# Designing a minibinder against Youngiibacter methionyl-tRNA formyltransferase

A methionine on a surface helix, with glutamates one turn away, marks this site on the target, methionyl-tRNA formyltransferase from Youngiibacter. All structures and outcomes here are computed predictions, not laboratory measurements.

Target sequence: MDWDEAEHDVRKLYDAWIDGWNSKDAGAMAEICDENCTIIGFDGSVMRGRAEVHSTLEGIFSNNPTGRYVKSVRAVGFPADGIAIIDSVVGMVLRGKSDINPSVNAVQSMVAVNREHGWRILHFQNTPAAYHGRPLESEKLTEELRMLIPDAWYFEKN

Starting 72-residue binder: SRENWEDMTPEEKRERALQYMFLFAELGADDNFKILKKRMKMMGLNPQEVIDEFIEKNAGTPEAERVKRVLQ

Here is the predicted structure of the unmutated complex.
């Protein structure tokens, strides 16, 4: 396996997942999932399989003023050929706001598999970054994510 | 305001860039250095001059050694 190409493709896969959420594009998000995927949401909810991912995300985007993620990838690893693990952290700028909301910061883990038609998400976990009793760690994460907010987002509302 | 670099003096911009460089090095957030360099350029800073200053000011620290490894 060409490790440089695989890392590039896996990073693009994660980018597409986050971009799909930020664009409220349930179809695009479902399309990059493996048909046997498991997606575990921030609240502990579980979606299994591409069809459930699509219908659940459509419902979420239709019924909720979802915010936009800012992301910072921590690591990309390849424990075996055709298997990747992406560790990331994210923060959200809520609808109508201009700053990271620390209460919804999250740590993410994505397992991707290489299929005939490219890399697909097999497993995804979106874990609250609670940092109980460690406020300095929470503040450092929030500060990191603030610097990563795209300048274009600032000018959309101001 | 939160991170409004446009309102900063050139000295304030340089100090902020040095602070973020330390934060990212401390966290091991190496991918973020690319974004920081892009923002430095947008604000009129020379990224290599800031990197060199960071390494000199923080000589002997793990953070300076990490910046050397990632950005040299």
């Amino acid at each position: 396996m060409d490790w440089d190409e695989a890392e590039h493709d896996v990073r693009k896969l994660y980018d597409a997942w986050i971009d799909g959420w930020n664009s409220k594009d349930a179809g695009a998000m479902a399309e990059i999932c493996d048909e046997n995927c498991t997606i575990i949401g921030f609240d502990g909810s579980v979606m299994r399989g591409r069809a459930e991912v699509h219908s659940t995300l459509e419902g979420i985007f239709s019924n909720n003023p979802t915010g936009r993620y800012v992301k910072s990838v921590r690591a990309v690893g390849f424990p075996a050929d055709g298997i990747a693990i992406i560790d990331s952290v994210v923060g959200m700028v809520l609808r109508g706001k201009s700053d990271i909301n620390p209460s919804v910061n999250a740590v993410q883990s994505m397992v991707a598999v290489n299929r005939e038609h490219g890399w697909r998400i097999l497993h995804f976990q979106n874990t609250p970054a609670a940092y109980h009793g460690r406020p300095l760690e929470s503040e450092k994460l929030t500060e990191e994510l603030r610097m990563l907010i795209p300048d274009a987002w600032y000018f959309e509302k101001n | 305001s939160r991170e409004n670099w446009e309102d900063m003096t050139p000295e304030e911009k340089r100090e902020r860039a040095l602070q973020y460089m330390f934060l990212f090095a401390e966290l091991g957030a190496d991918d973020n250095f690319k974004i920081l360099k892009k923002r430095m350029k947008m604000m009129g800073l020379n990224p290599q001059e800031v990197i060199d200053e960071f390494i000199e000011k923080n000589a002997g620290t793990p953070e300076a050694e990490r910046v050397k490894r990632v950005l040299q």

The starting binder surrounds target Met147 with Tyr20 and Phe24 from helix 1 and Ile35, Leu36 and Arg39 from helix 2. Salt bridges reach target Arg11, Lys140, Glu143 and Asp151.

## Trial 1: Y20W, F24H, L27S

Q: How do Y20W, F24H and L27S, all in helix 1, affect the starting design?

A: Together they are predicted to be beneficial. Trp20 still rests on target Met147 but loses the tyrosine's contacts with Glu143. His24 keeps the phenylalanine's packing, reaches target Leu148 and hydrogen-bonds to the Glu144 backbone. Ser27 meets target Arg74 and replaces leucine's packing against Glu144 with a hydrogen bond, while binder Asn32 loses its bond to that glutamate.

Polar partners may suit Glu144 better, though the gain cannot be divided among the substitutions here. All three are carried forward.

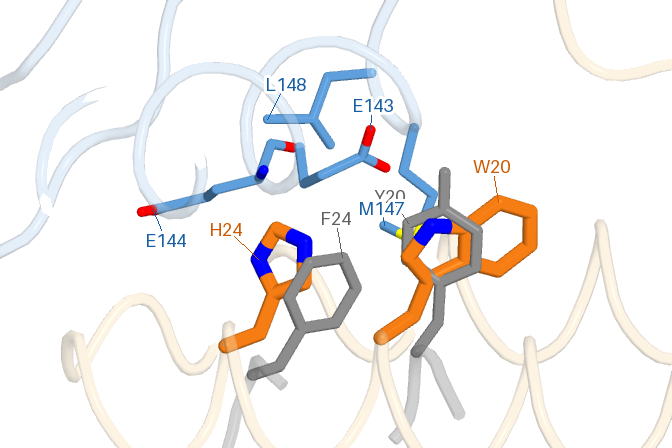
F24H and Y20W near target Glu143, Glu144, Met147 and Leu148, with old side chains gray, new ones orange and target residues blue. Only one of the repeated predictions is pictured each time, with dashes for its possible hydrogen bonds; the text goes by what most predictions agree on, which may be fewer bonds.

## Trial 2: S1Y, H24L, A29V

Q: What happens when S1Y, H24L and A29V are added?

A: The design ranks far lower than the best design so far, and the model cannot place it reliably. Leucine cannot make the His24 hydrogen bond to target Glu144. Binder loop residues Ser1 and Ala29 only graze the target, but their larger replacements may also contribute.

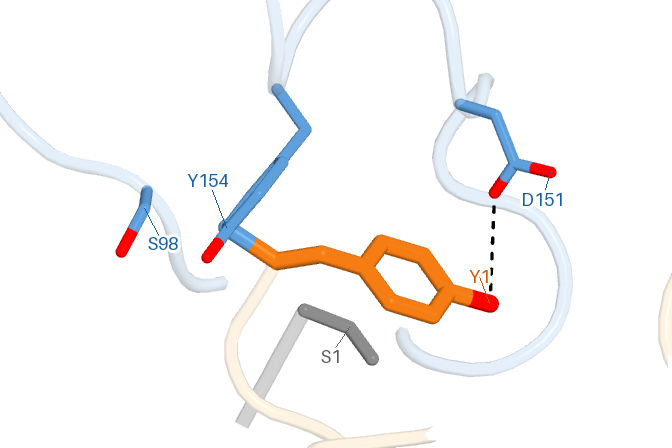
S1Y beside target Ser98, Asp151 and Tyr154.

## Trial 3: R39W

Q: How does R39W in helix 2 fare?

A: It is predicted to weaken binding greatly, leaving the complex uncertain. Binder Arg39 hydrogen-bonds to the backbone of target Met147 and Ile149 and forms a salt bridge with Asp151. A rigid, uncharged indole probably cannot replace that network.

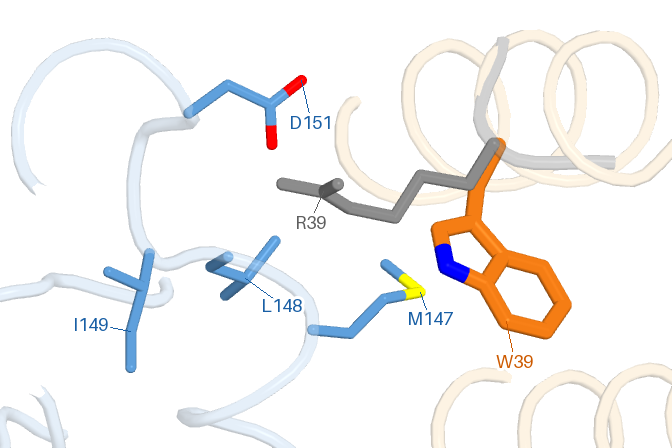
R39W laid onto the earlier pose, near target Met147, Ile149 and Asp151.

## Trial 4: W20V

Q: What does W20V do in helix 1?

A: It makes a much poorer predicted binder, with no dependable placement. Binder Trp20 lies against target Met147, which the short, branched valine may not reach.

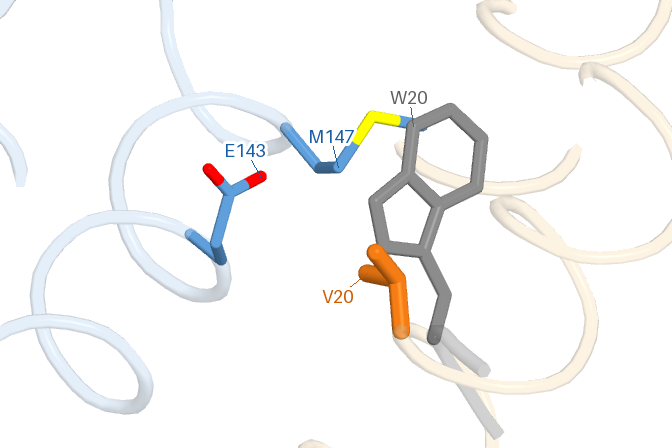
W20V beside target Glu143 and Met147.

## Trial 5: W20L

Q: And W20L?

A: This variant also ranks far lower, and its position is unresolved. Leucine is longer than valine and suits helices better, so losing the broad ring against target Met147 seems the shared problem.

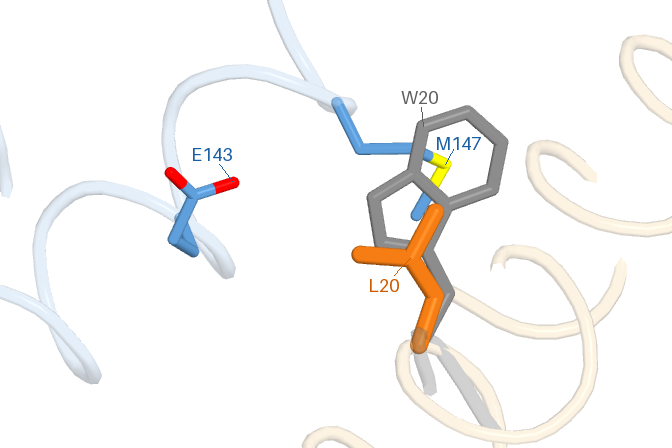
W20L with target Glu143 and Met147.

## Trial 6: H24F

Q: What follows when H24F restores the starting residue?

A: The substitution is predicted to be deleterious, and the docking becomes uncertain. Phenylalanine keeps a ring but cannot hydrogen-bond to the backbone of target Glu144. This isolated reversal suggests that histidine contributes to the gain in trial 1.

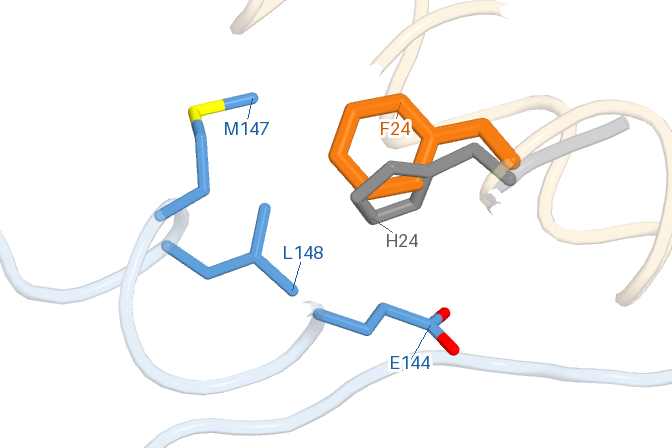
H24F near target Glu144, Met147 and Leu148.

## Trial 7: S1M, S27H, N32F

Q: How do S1M, S27H and N32F perform together?

A: By the model, the design is far less likely to bind, and no clear arrangement emerges. Binder Ser27 and Asn32 hydrogen-bond to target Glu144 and Ser72, respectively. Bulky rings may disrupt both bonds, though none of the three substitutions is isolated.

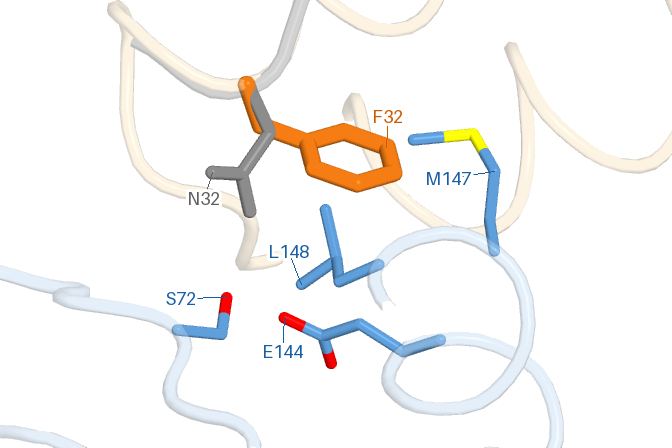
N32F overlaid on the earlier pose, near target Ser72, Glu144 and Leu148.

## Trial 8: H24Y, E26Q, N32H

Q: What is the effect of H24Y, E26Q and N32H?

A: The set is predicted to be strongly deleterious, without a trustworthy complex. Glutamine removes the charge that pairs binder Glu26 with target Lys140, while Tyr24 and His32 may misalign the hydrogen bonds to target Glu144 and Ser72. Any of these could be responsible.

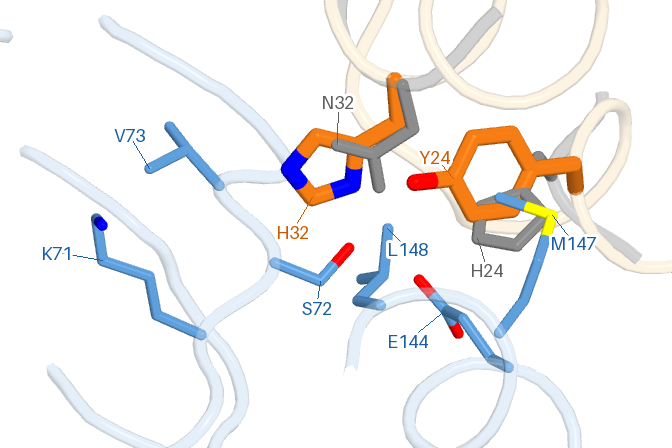
H24Y and N32H laid onto the earlier pose, near target Ser72, Glu144, Met147 and Leu148.

## Trial 9: R39F

Q: Where does R39F rank?

A: It ranks far lower, with its binding mode undetermined. Phenylalanine offers neither a charge for target Asp151 nor a donor for the nearby backbone. As with tryptophan, packing alone seems insufficient.

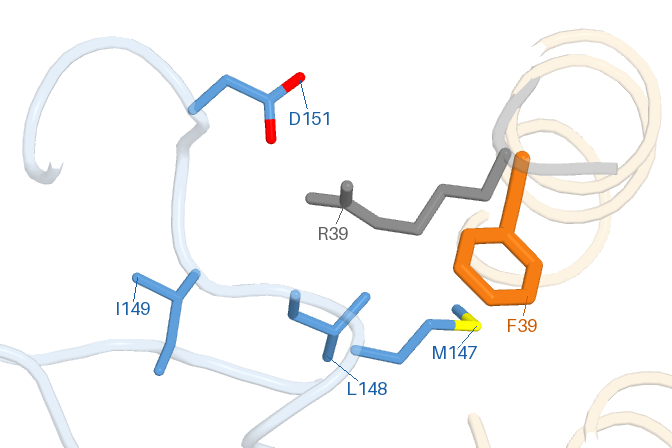
R39F overlaid on the earlier pose, beside target Met147, Ile149 and Asp151.

## Trial 10: W20M

Q: How does W20M compare with the best design so far?

A: It is a far poorer predicted binder that the model cannot position confidently. Even a long, flexible hydrophobic chain apparently fails to replace the flat indole against target Met147.

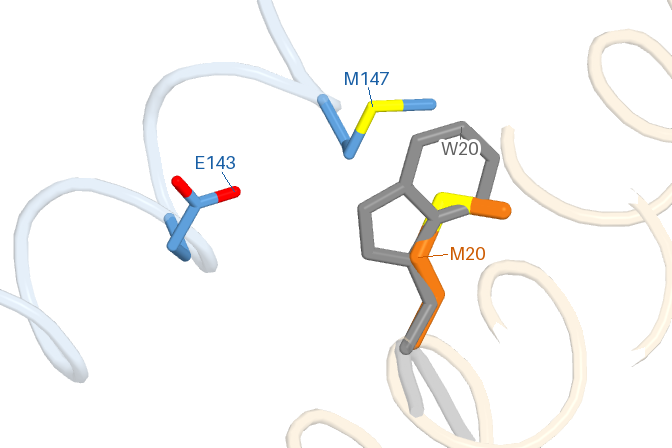
W20M near target Glu143 and Met147.

## Trial 11: L36Y

Q: What does L36Y do in helix 2?

A: It is predicted to weaken binding sharply, and the interface becomes uncertain. Binder Leu36 is among the side chains enclosing target Met147, where a larger ring with a hydroxyl may not fit.

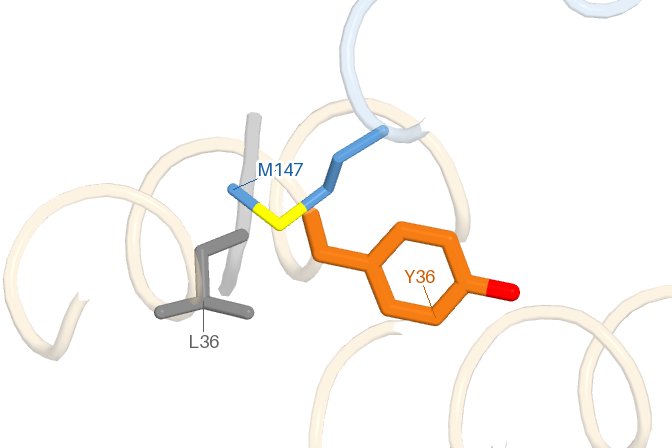
L36Y beside target Met147.

## Trial 12: H24L, A29N, N32L

Q: What comes of combining H24L, A29N and N32L?

A: The design ranks much lower and lacks a reliable placement. The leucines remove side-chain hydrogen bonds to target Glu144 and Ser72. That is a plausible cause, although the loop substitution may also matter.

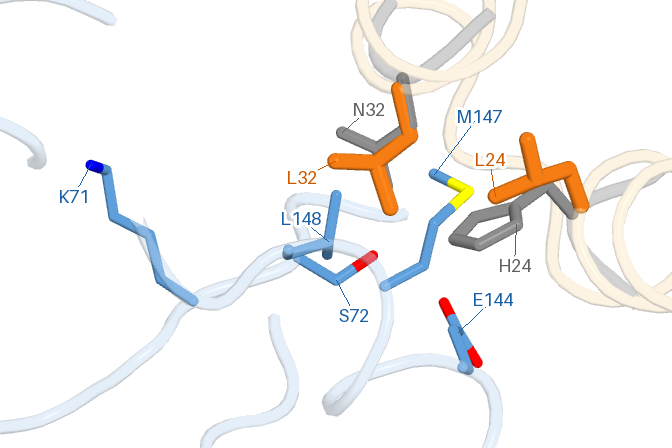
H24L and N32L laid onto the earlier pose, near target Ser72, Glu144, Met147 and Leu148.

## Trial 13: S1A, A29K, N32I

Q: How do S1A, A29K and N32I fare?

A: Binding is much less likely, by the model, and the geometry is unsettled. Isoleucine cannot keep the Asn32 hydrogen bond to target Ser72, and Lys29 could bring positive charge near target Arg74. Their separate effects are unknown.

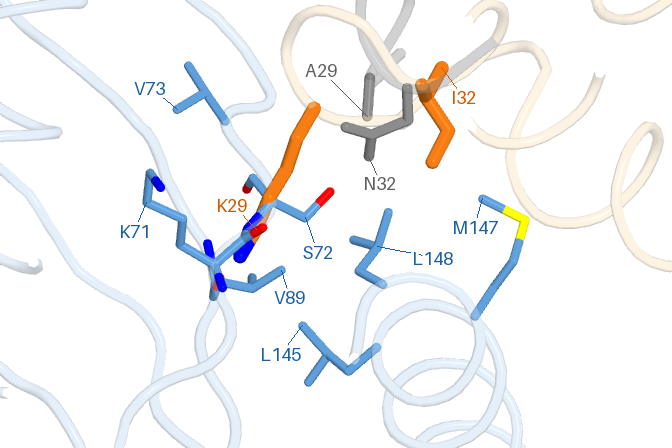
A29K and N32I overlaid on the earlier pose, near target Lys71, Ser72, Val73 and Leu148.

## Trial 14: N4P

Q: What happens with N4P in the N-terminal loop?

A: It is predicted to strengthen binding greatly over the trial 1 design, until now the best. Asn4 has no stable target contact, whereas Pro4 sits against target Tyr154. Binder Glu3 gains contact with target Phe155, and binder Arg16 packs and pairs with target Glu143, although binder Asp31 loses its salt bridge to target Arg11.

Proline rings often pack well on aromatic faces, and the restricted backbone may steady the loop. N4P is carried forward.

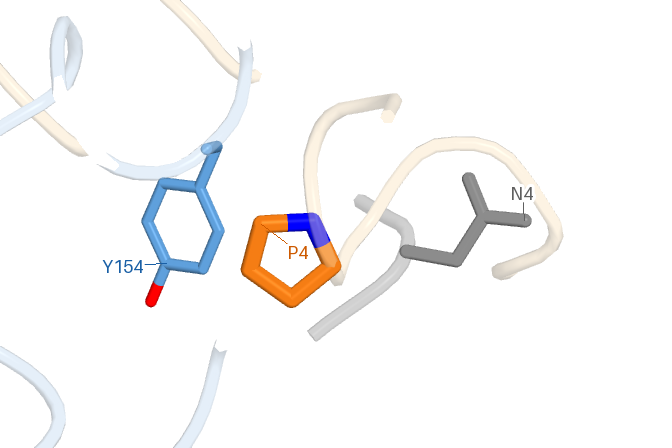
N4P beside target Tyr154.

## Trial 15: S1A

Q: What does S1A alone do in that loop?

A: It is predicted to be neutral. Ser1 only brushes target Tyr154 and Phe155, while alanine rests on Tyr154. A small contact at the chain's end probably adds little, and serine stays.

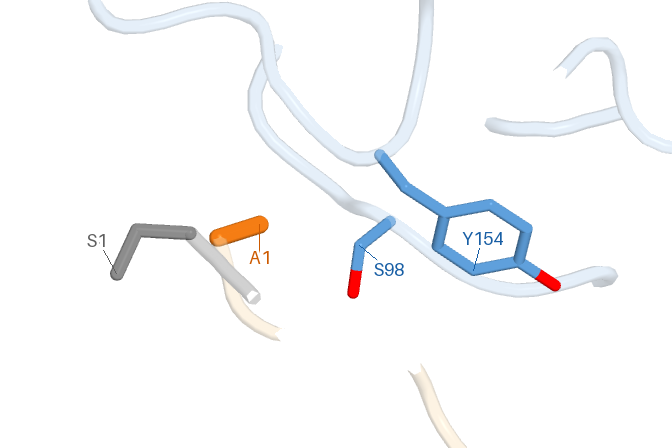
S1A near target Ser98 and Tyr154.

## Trial 16: R39K

Q: How does R39K compare?

A: It ranks higher and is kept. Lysine preserves the salt bridge to target Asp151 and the hydrogen bond to the Ile149 backbone, and trades the Met147 backbone bond for packing on that residue. Neighboring binder Lys38 loses its own bridge to Asp151.

Retained charge probably separates lysine from the aromatic replacements, but the contacts do not clearly explain its advantage over arginine.

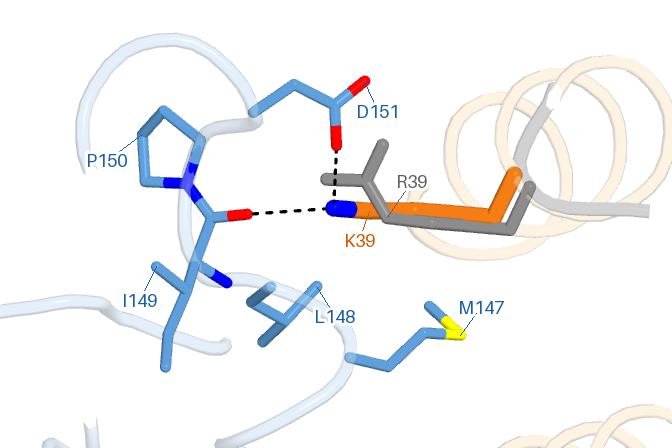
R39K with target Met147, Ile149 and Asp151.

## Trial 17: D31E

Q: What is the effect of D31E in helix 2?

A: The design ranks about level with the best design so far. The longer glutamate forms a salt bridge with target Arg11, which Asp31 scarcely reaches. Competition from water may offset the gain, and aspartate stays.

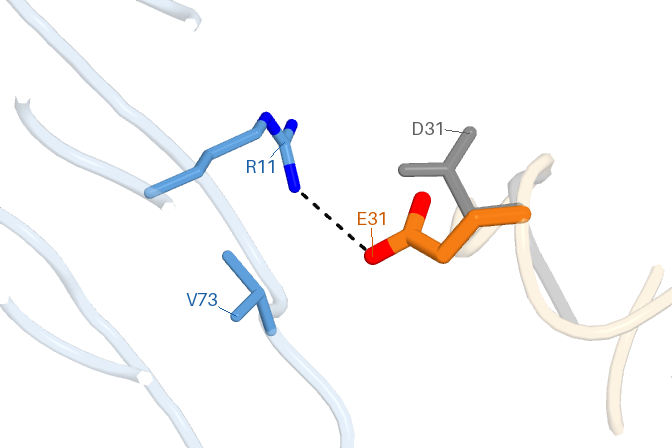
D31E near target Arg11 and Val73.

## What this target wants from a binder

The overall best design, from trial 16, carries N4P, Y20W, F24H, L27S and R39K. It ranks far higher than the start, and its interface is confidently predicted.

Final sequence: SREPWEDMTPEEKRERALQWMFLHAESGADDNFKILKKKMKMMGLNPQEVIDEFIEKNAGTPEAERVKRVLQ

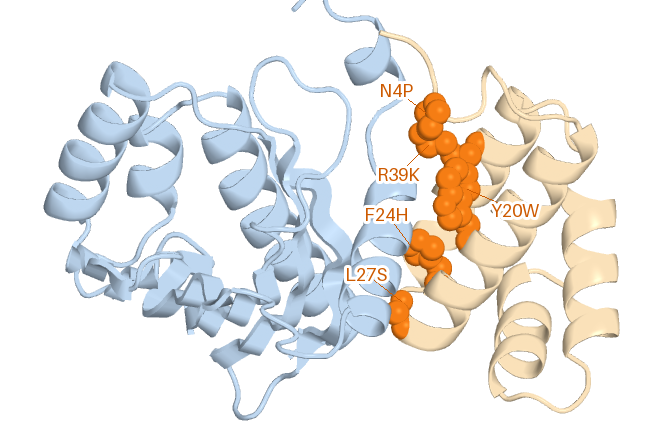
The final complex, with the target pale blue, the binder pale orange and side chains that differ from the start as orange spheres.

The predictions favor enclosing target Met147 with binder Trp20, Ile35 and Leu36. In the final model, Trp20 also hydrogen-bonds to target Glu143. Around this core they favor polar side chains: binder His24 and Ser27 for target Glu144, and binder Asn32 for target Ser72, although positions 27 and 32 are only changed in combinations. They also favor a positive residue at binder position 39, preferably lysine, for target Asp151, and proline at position 4 against target Tyr154.

They disfavor smaller, nonaromatic residues at binder position 20, phenylalanine at 24, tyrosine at 36 and aromatic rings at 39. Extra peripheral contacts from positions 1 and 31 bring no clear predicted benefit.